The target was SAMN06296036_1227, a bacterial protein of the UPF0225 family. Its binding site lay along an exposed beta strand and the surface around it, where aromatic and acidic side chains mingled.

Target sequence: MTETTCPCGSELNYSQCCGPFIEGQSKAPTPEALMRSRYTAFTLAKNDYLQLTWHPDTRPDELDDEPSDWIGLEIVSSETKEDSGQVEFIARLIHDGKLETLHEISEFELMGDQWVYVEGEFVNDGNHIKKIAKNEPCPCLSGKKFKRCHGAS

The starting design was a 66-residue minibinder: RRVRRVRVPNEAAWRFLERIGERRSRYRFHVVPDSGRYAQLIIPEDEAGREFIRLLERFLEELARQ

All structures and outcomes here came from a structure prediction model, and real binding may differ.

At the start, binder Val31, in the second strand, formed a backbone hydrogen bond with target Gly120, while binder Val32 and Asp34 rested against target Trp54. From the binder's first helix, Trp14 lay against target Phe122, Asn127, His128 and Ile129 and hydrogen-bonded to target Glu100. Every edit was made to the binder, and each candidate was compared with the template, the best design up to that point.

The first candidate, Trp14Arg/Val31Ser, scored far below the template. Both original side chains had touched target Phe122, and with polar replacements the model could not place the binder reliably. Losing nonpolar cover over that ring was a plausible cause, though the two edits could not be separated.

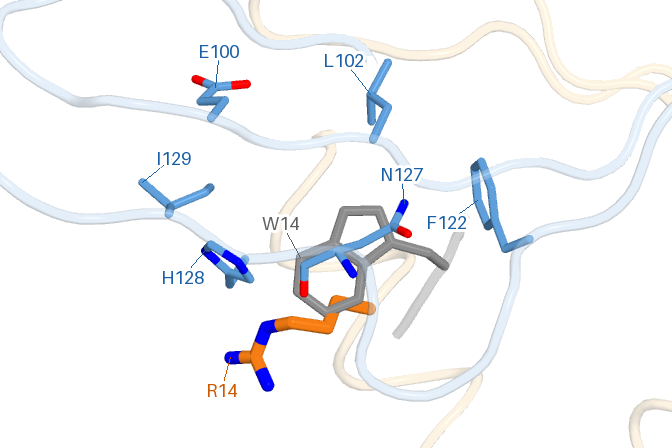
Trp14Arg is shown near target Glu100, Phe122 and His128, with the old side chain gray, the new one orange and target residues blue. Only one of the repeated predictions is pictured each time, with dashes for its possible hydrogen bonds; only those that persist from model to model count as bonds in the text.

Arg5Phe/Asn10His was predicted to diminish binding greatly. Arg5, in the binder's first strand, had hydrogen-bonded to the backbone of target Arg59, and Asn10, in its first helix, had touched target Leu102. A phenylalanine side chain cannot donate that bond, but no dependable complex emerged to show which edit mattered.

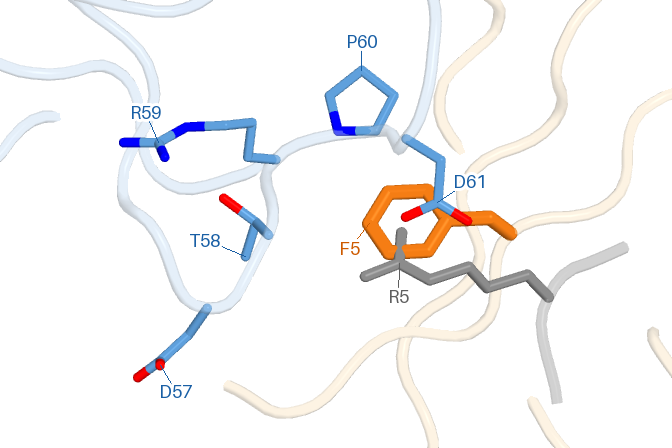
Arg5Phe appears beside target Asp57, Thr58 and Arg59.

With Trp14Val/Glu18Met, the candidate came out far behind in the prediction. Methionine removed a negative charge that the binder's first helix had held near target Asp125, yet the binder's position became uncertain. Valine, although hydrophobic, probably could not replace tryptophan's broad ring and hydrogen bond.

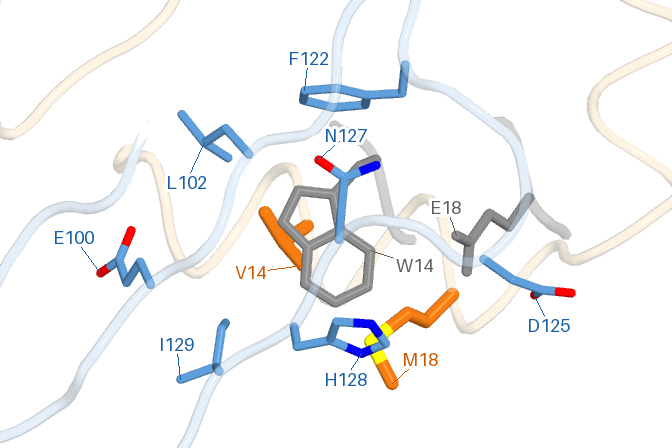
Trp14Val/Glu18Met is drawn with target Phe122, Asp125 and Ile129.

Trp14Arg/Arg23Glu/Gly36Pro scored far below the template. Arg23, in the binder's second helix, had made no lasting contact, and its loop residue Gly36 had only grazed target Ser68, Trp70 and Leu93. Losing the tryptophan was the simplest explanation for the unsettled complex, although proline could also have strained the loop.

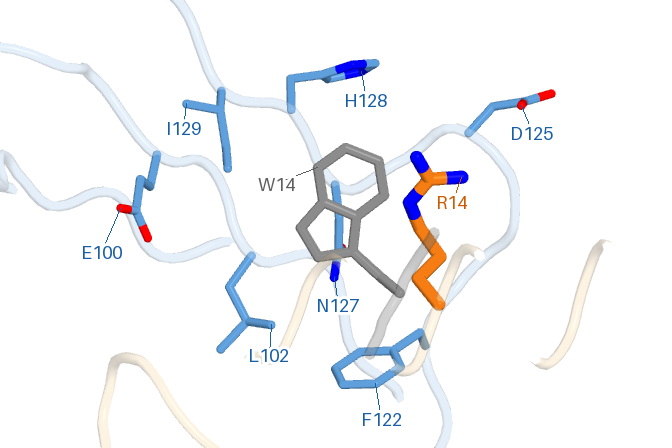
Trp14Arg is seen among target Glu100, Phe122, Asn127 and His128.

Glu18Ser/Ser35Leu was predicted to boost binding. In the binder's loop, Ser35 had rested on target Asp64, whereas leucine settled among target Tyr39, Phe42, Trp70 and Phe89, its backbone hydrogen-bonding to Trp70. Such an aromatic pocket suits a nonpolar side chain. Nearby, binder Pro33 gained a backbone hydrogen bond to target Tyr117 and contact with target Gly120, and binder Asp34 reached target Phe42.

Binder Ser18 made no lasting contact, but the like-charge pairing with target Asp125 was gone. Either change may have helped, and both edits entered the template.

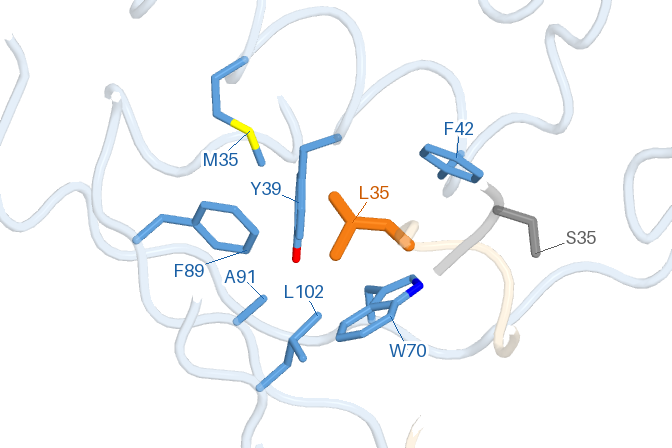
Ser35Leu is shown with target Tyr39, Phe42, Trp70 and Phe89, the old binder laid onto the new pose.

Next, Arg5Pro/Glu11Phe came out behind in the prediction. Binder Arg5, by now hydrogen-bonded to the backbone of target Asp57, lost that link on becoming proline, which also fits poorly in strands. In the binder's first helix, Phe11 touched target Ile129 just as glutamate had, apparently offering little compensation.

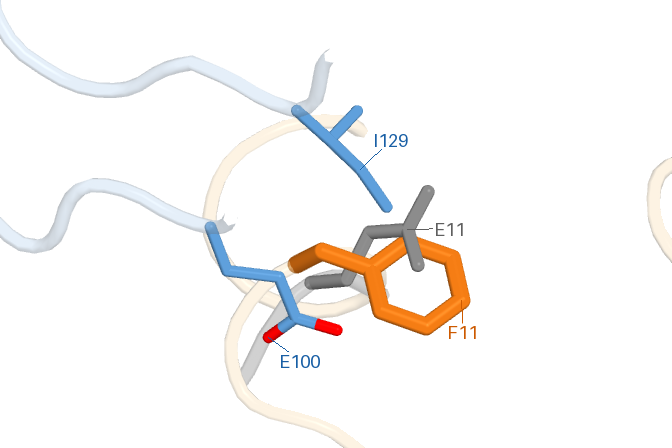
Glu11Phe appears beside target Glu100 and Ile129.

The candidate carrying Leu35Gly/Gln40Glu scored far below the template. Glycine kept the backbone bond to target Trp70 but left the aromatic pocket empty, and binder Asp34 lost contact with target Phe42. In the binder's third strand, Glu40 lacked the amide that had let glutamine hydrogen-bond to the backbone of target Thr58. Both losses plausibly contributed.

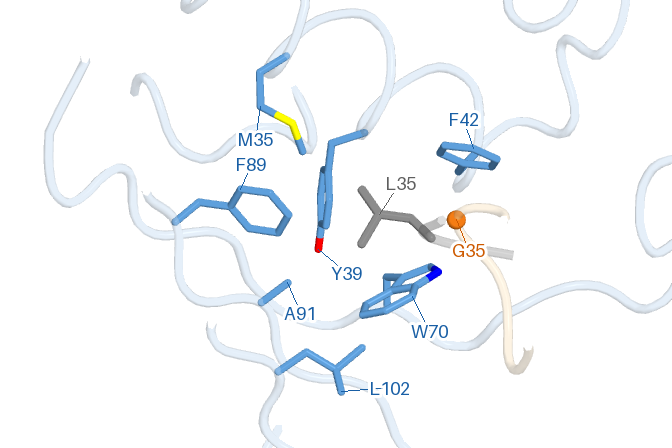
Leu35Gly is drawn with target Tyr39, Phe42, Trp70 and Phe89.

Arg5Met/Arg24Val/Tyr38Arg came out about level in the prediction and was not kept. Methionine gave up the hydrogen bond to target Asp57 and merely brushed it. Position 24, in the binder's second helix, lost a faint contact with target Asn124, while position 38, in its third strand, still skimmed target Asp64. These contacts seemed peripheral, including binder Arg5's hydrogen bond.

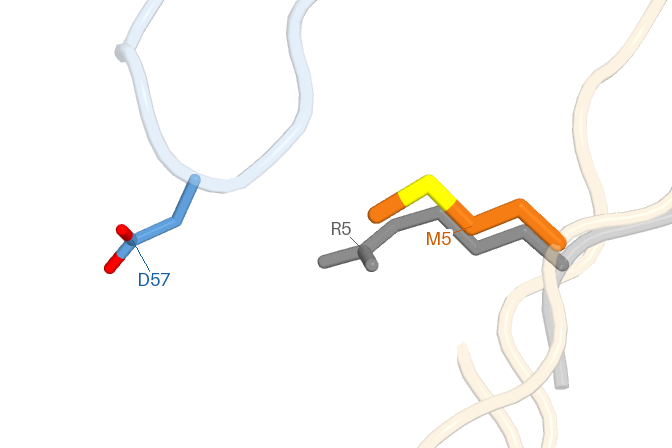
Arg5Met is seen next to target Asp57.

Asn10Leu/Arg15Gln/Val31Ser scored above the template. Binder Asn10 had only grazed target Glu100, Leu102 and Phe122, but leucine nestled against target Trp70, Leu102 and Phe122, a nonpolar patch suited to it. Binder Ser31 kept the backbone pairing with target Gly120 and traded valine's contact with target Phe122 for a side-chain hydrogen bond to that glycine's backbone.

In the binder's first helix, Gln15 remained as loosely associated with target Ile129 as arginine had been, and Glu11 came near the like charge of target Glu100. The new packing and hydrogen bond probably outweighed that repulsion, though neither was isolated. All three edits were carried forward.

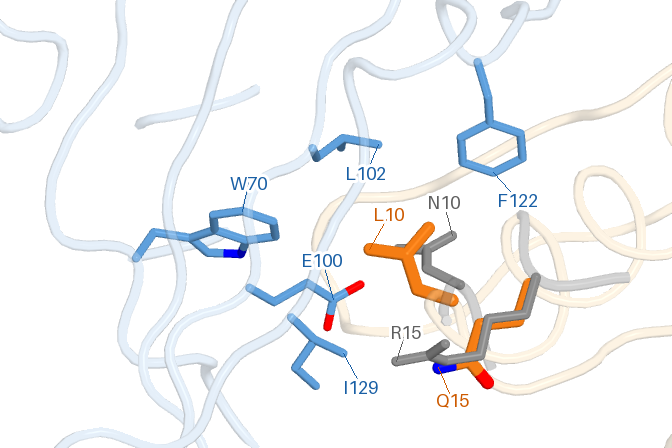
Asn10Leu/Arg15Gln is shown with target Trp70, Leu102, Phe122 and Ile129.

Glu11His/Trp14Tyr/Ile42His was predicted to diminish binding sharply. It removed the charge near target Glu100, but also shrank the ring lying on target Phe122 and replaced the third-strand isoleucine that had touched target Thr58. No reliable arrangement resulted. Tyrosine may have been an inadequate substitute for tryptophan, though either histidine could have shared the blame.

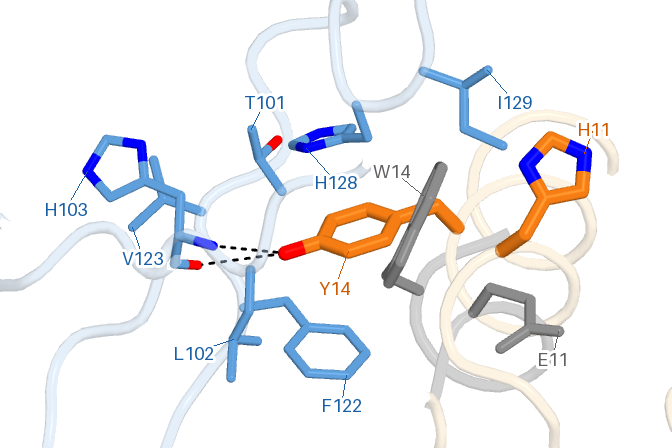
Glu11His/Trp14Tyr appears with target Leu102, Phe122, His128 and Ile129.

In the prediction, Pro33Arg/Leu35Gly came out far behind. Binder Pro33 had fitted against target Glu104, Gly120 and Phe122, while binder Leu35 had filled the aromatic pocket. Exchanging a rigid ring and a hydrophobic anchor for flexible residues probably loosened this whole segment, and the model found no convincing placement.

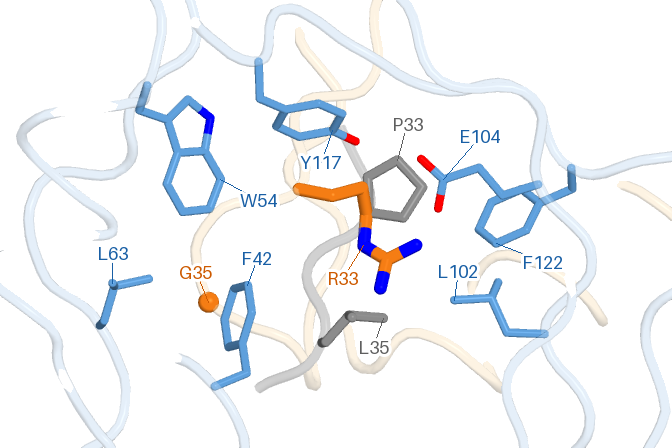
Pro33Arg/Leu35Gly is laid onto the template's pose, near target Phe42, Glu104, Tyr117 and Phe122.

The pair Leu17Tyr/Gln40Arg scored far below the template. Leu17, in the binder's first helix, had leaned on target Phe122, and binder Gln40 had bonded to the backbone of target Thr58. The larger replacements may not have fitted, but the complex was too uncertain to confirm crowding.

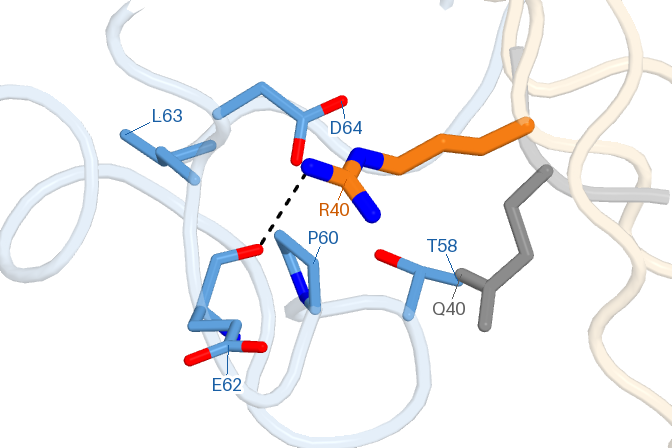
Gln40Arg is drawn beside target Thr58, Pro60 and Asp64.

Gln15Tyr/Val32Glu was predicted to diminish binding greatly. Binder Gln15 had scarcely reached target Ile129, whereas binder Val32 had sat among target Trp54, Thr58, Tyr117 and Glu119. Glutamate there would push a charge against aromatic rings and another acid, a likely reason the binder had no well-defined position.

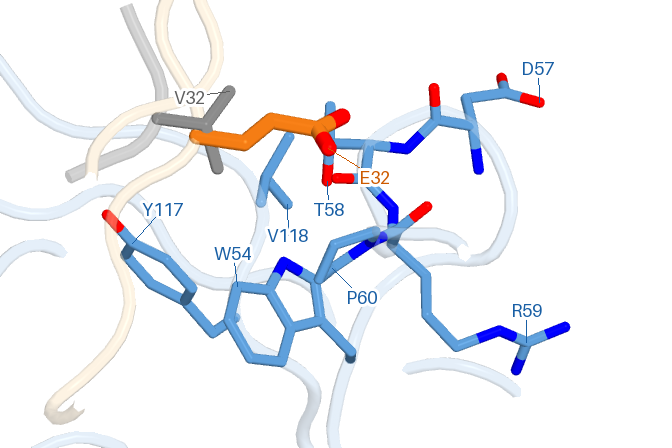
Val32Glu is laid onto the template's pose, near target Trp54, Thr58 and Tyr117.

With Leu17Ala/Leu35Phe, the candidate scored far below the template. Alanine offered target Phe122 less surface than leucine had, and phenylalanine may have been too bulky or rigid for the aromatic pocket. Without a trustworthy complex, these explanations could not be told apart.

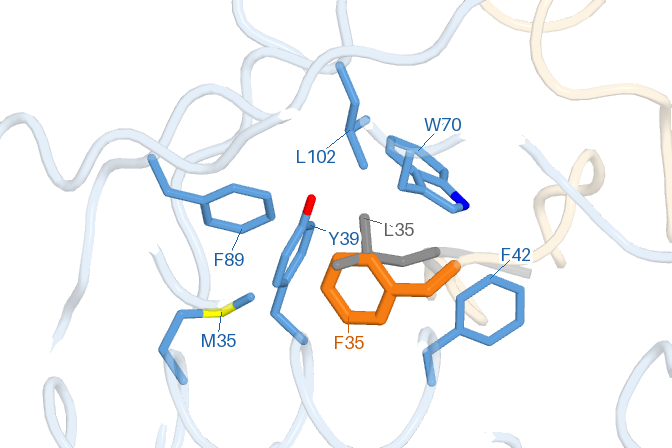
Leu35Phe is seen among target Tyr39, Phe42, Trp70 and Phe89.

Leu17Pro/Gln40Gly came out far behind in the prediction. The edits removed side chains that had engaged target Phe122 and Thr58, and the binder's placement became doubtful. Because proline disrupts helices and glycine tends to weaken strands, its own fold may also have suffered.

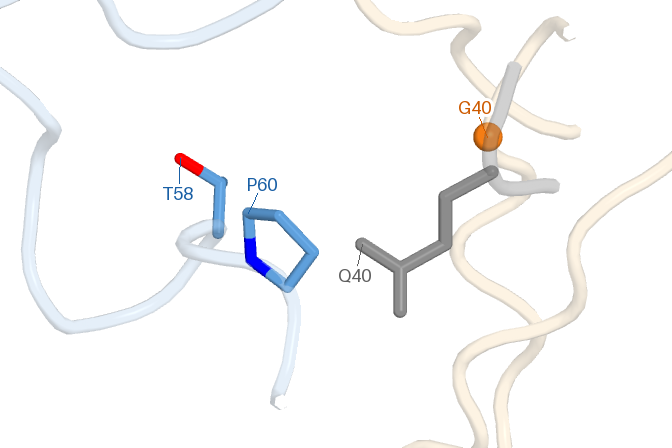
Gln40Gly appears beside target Thr58 and Pro60.

Trp14Asp/Ser31Arg was predicted to diminish binding severely. Binder Asp14 held none of tryptophan's contacts, and binder Arg31 lay on target Phe122 without the hydrogen bonds to target Gly120. The binder shifted, its Leu10 leaving target Trp70 and Leu102 and its Ala13 leaving target Phe122. Binder Arg5 gained contact with target Thr58 and a salt bridge to target Glu119, and binder Arg7 met target Pro60, but these did not make up the loss.

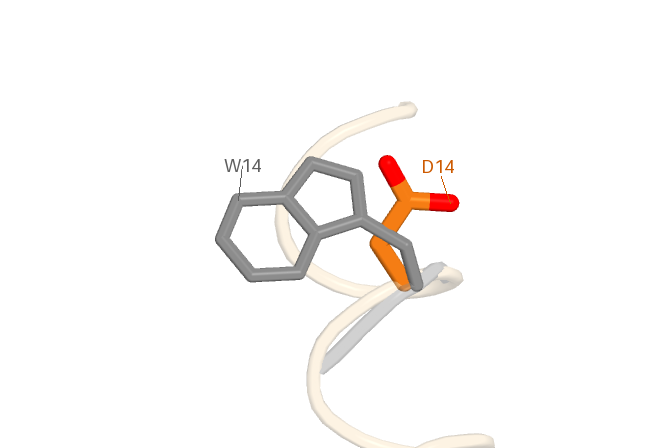
Trp14Asp is shown with the old binder laid onto the new pose.

The best design overall was Asn10Leu/Arg15Gln/Glu18Ser/Val31Ser/Ser35Leu, which scored far above the start and had a confidently predicted interface.

Its sequence was: RRVRRVRVPLEAAWQFLSRIGERRSRYRFHSVPDLGRYAQLIIPEDEAGREFIRLLERFLEELARQ

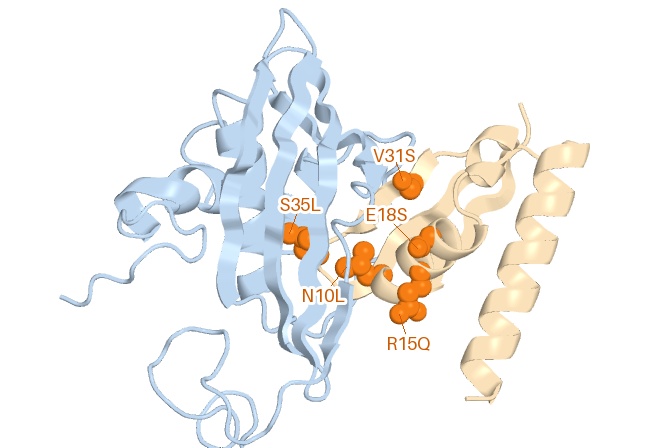
The whole complex is shown with the target pale blue, the binder pale orange and side chains that differ from the start as orange spheres.

Taken together, the predictions favored a binder that paired a strand with target Gly120 and covered the hydrophobic surfaces around it. Along that binder strand, Ser31 supplied hydrogen bonds, nonpolar Val32 met target Trp54 and Tyr117, and compact Pro33 led toward Leu35, whose aliphatic side chain filled the pocket of target Tyr39, Phe42, Trp70 and Phe89. On the binder's first helix, they favored the large Trp14 ring and leucines at 10 and 17 around target Phe122, with a neutral residue at 18.

Because edits always came in groups, these preferences remained inferences. The predictions argued against replacing binder Trp14 or Leu17, putting glycine or phenylalanine at binder position 35, adding charge at its positions 31 to 33, or giving up its Gln40 hydrogen bond to target Thr58.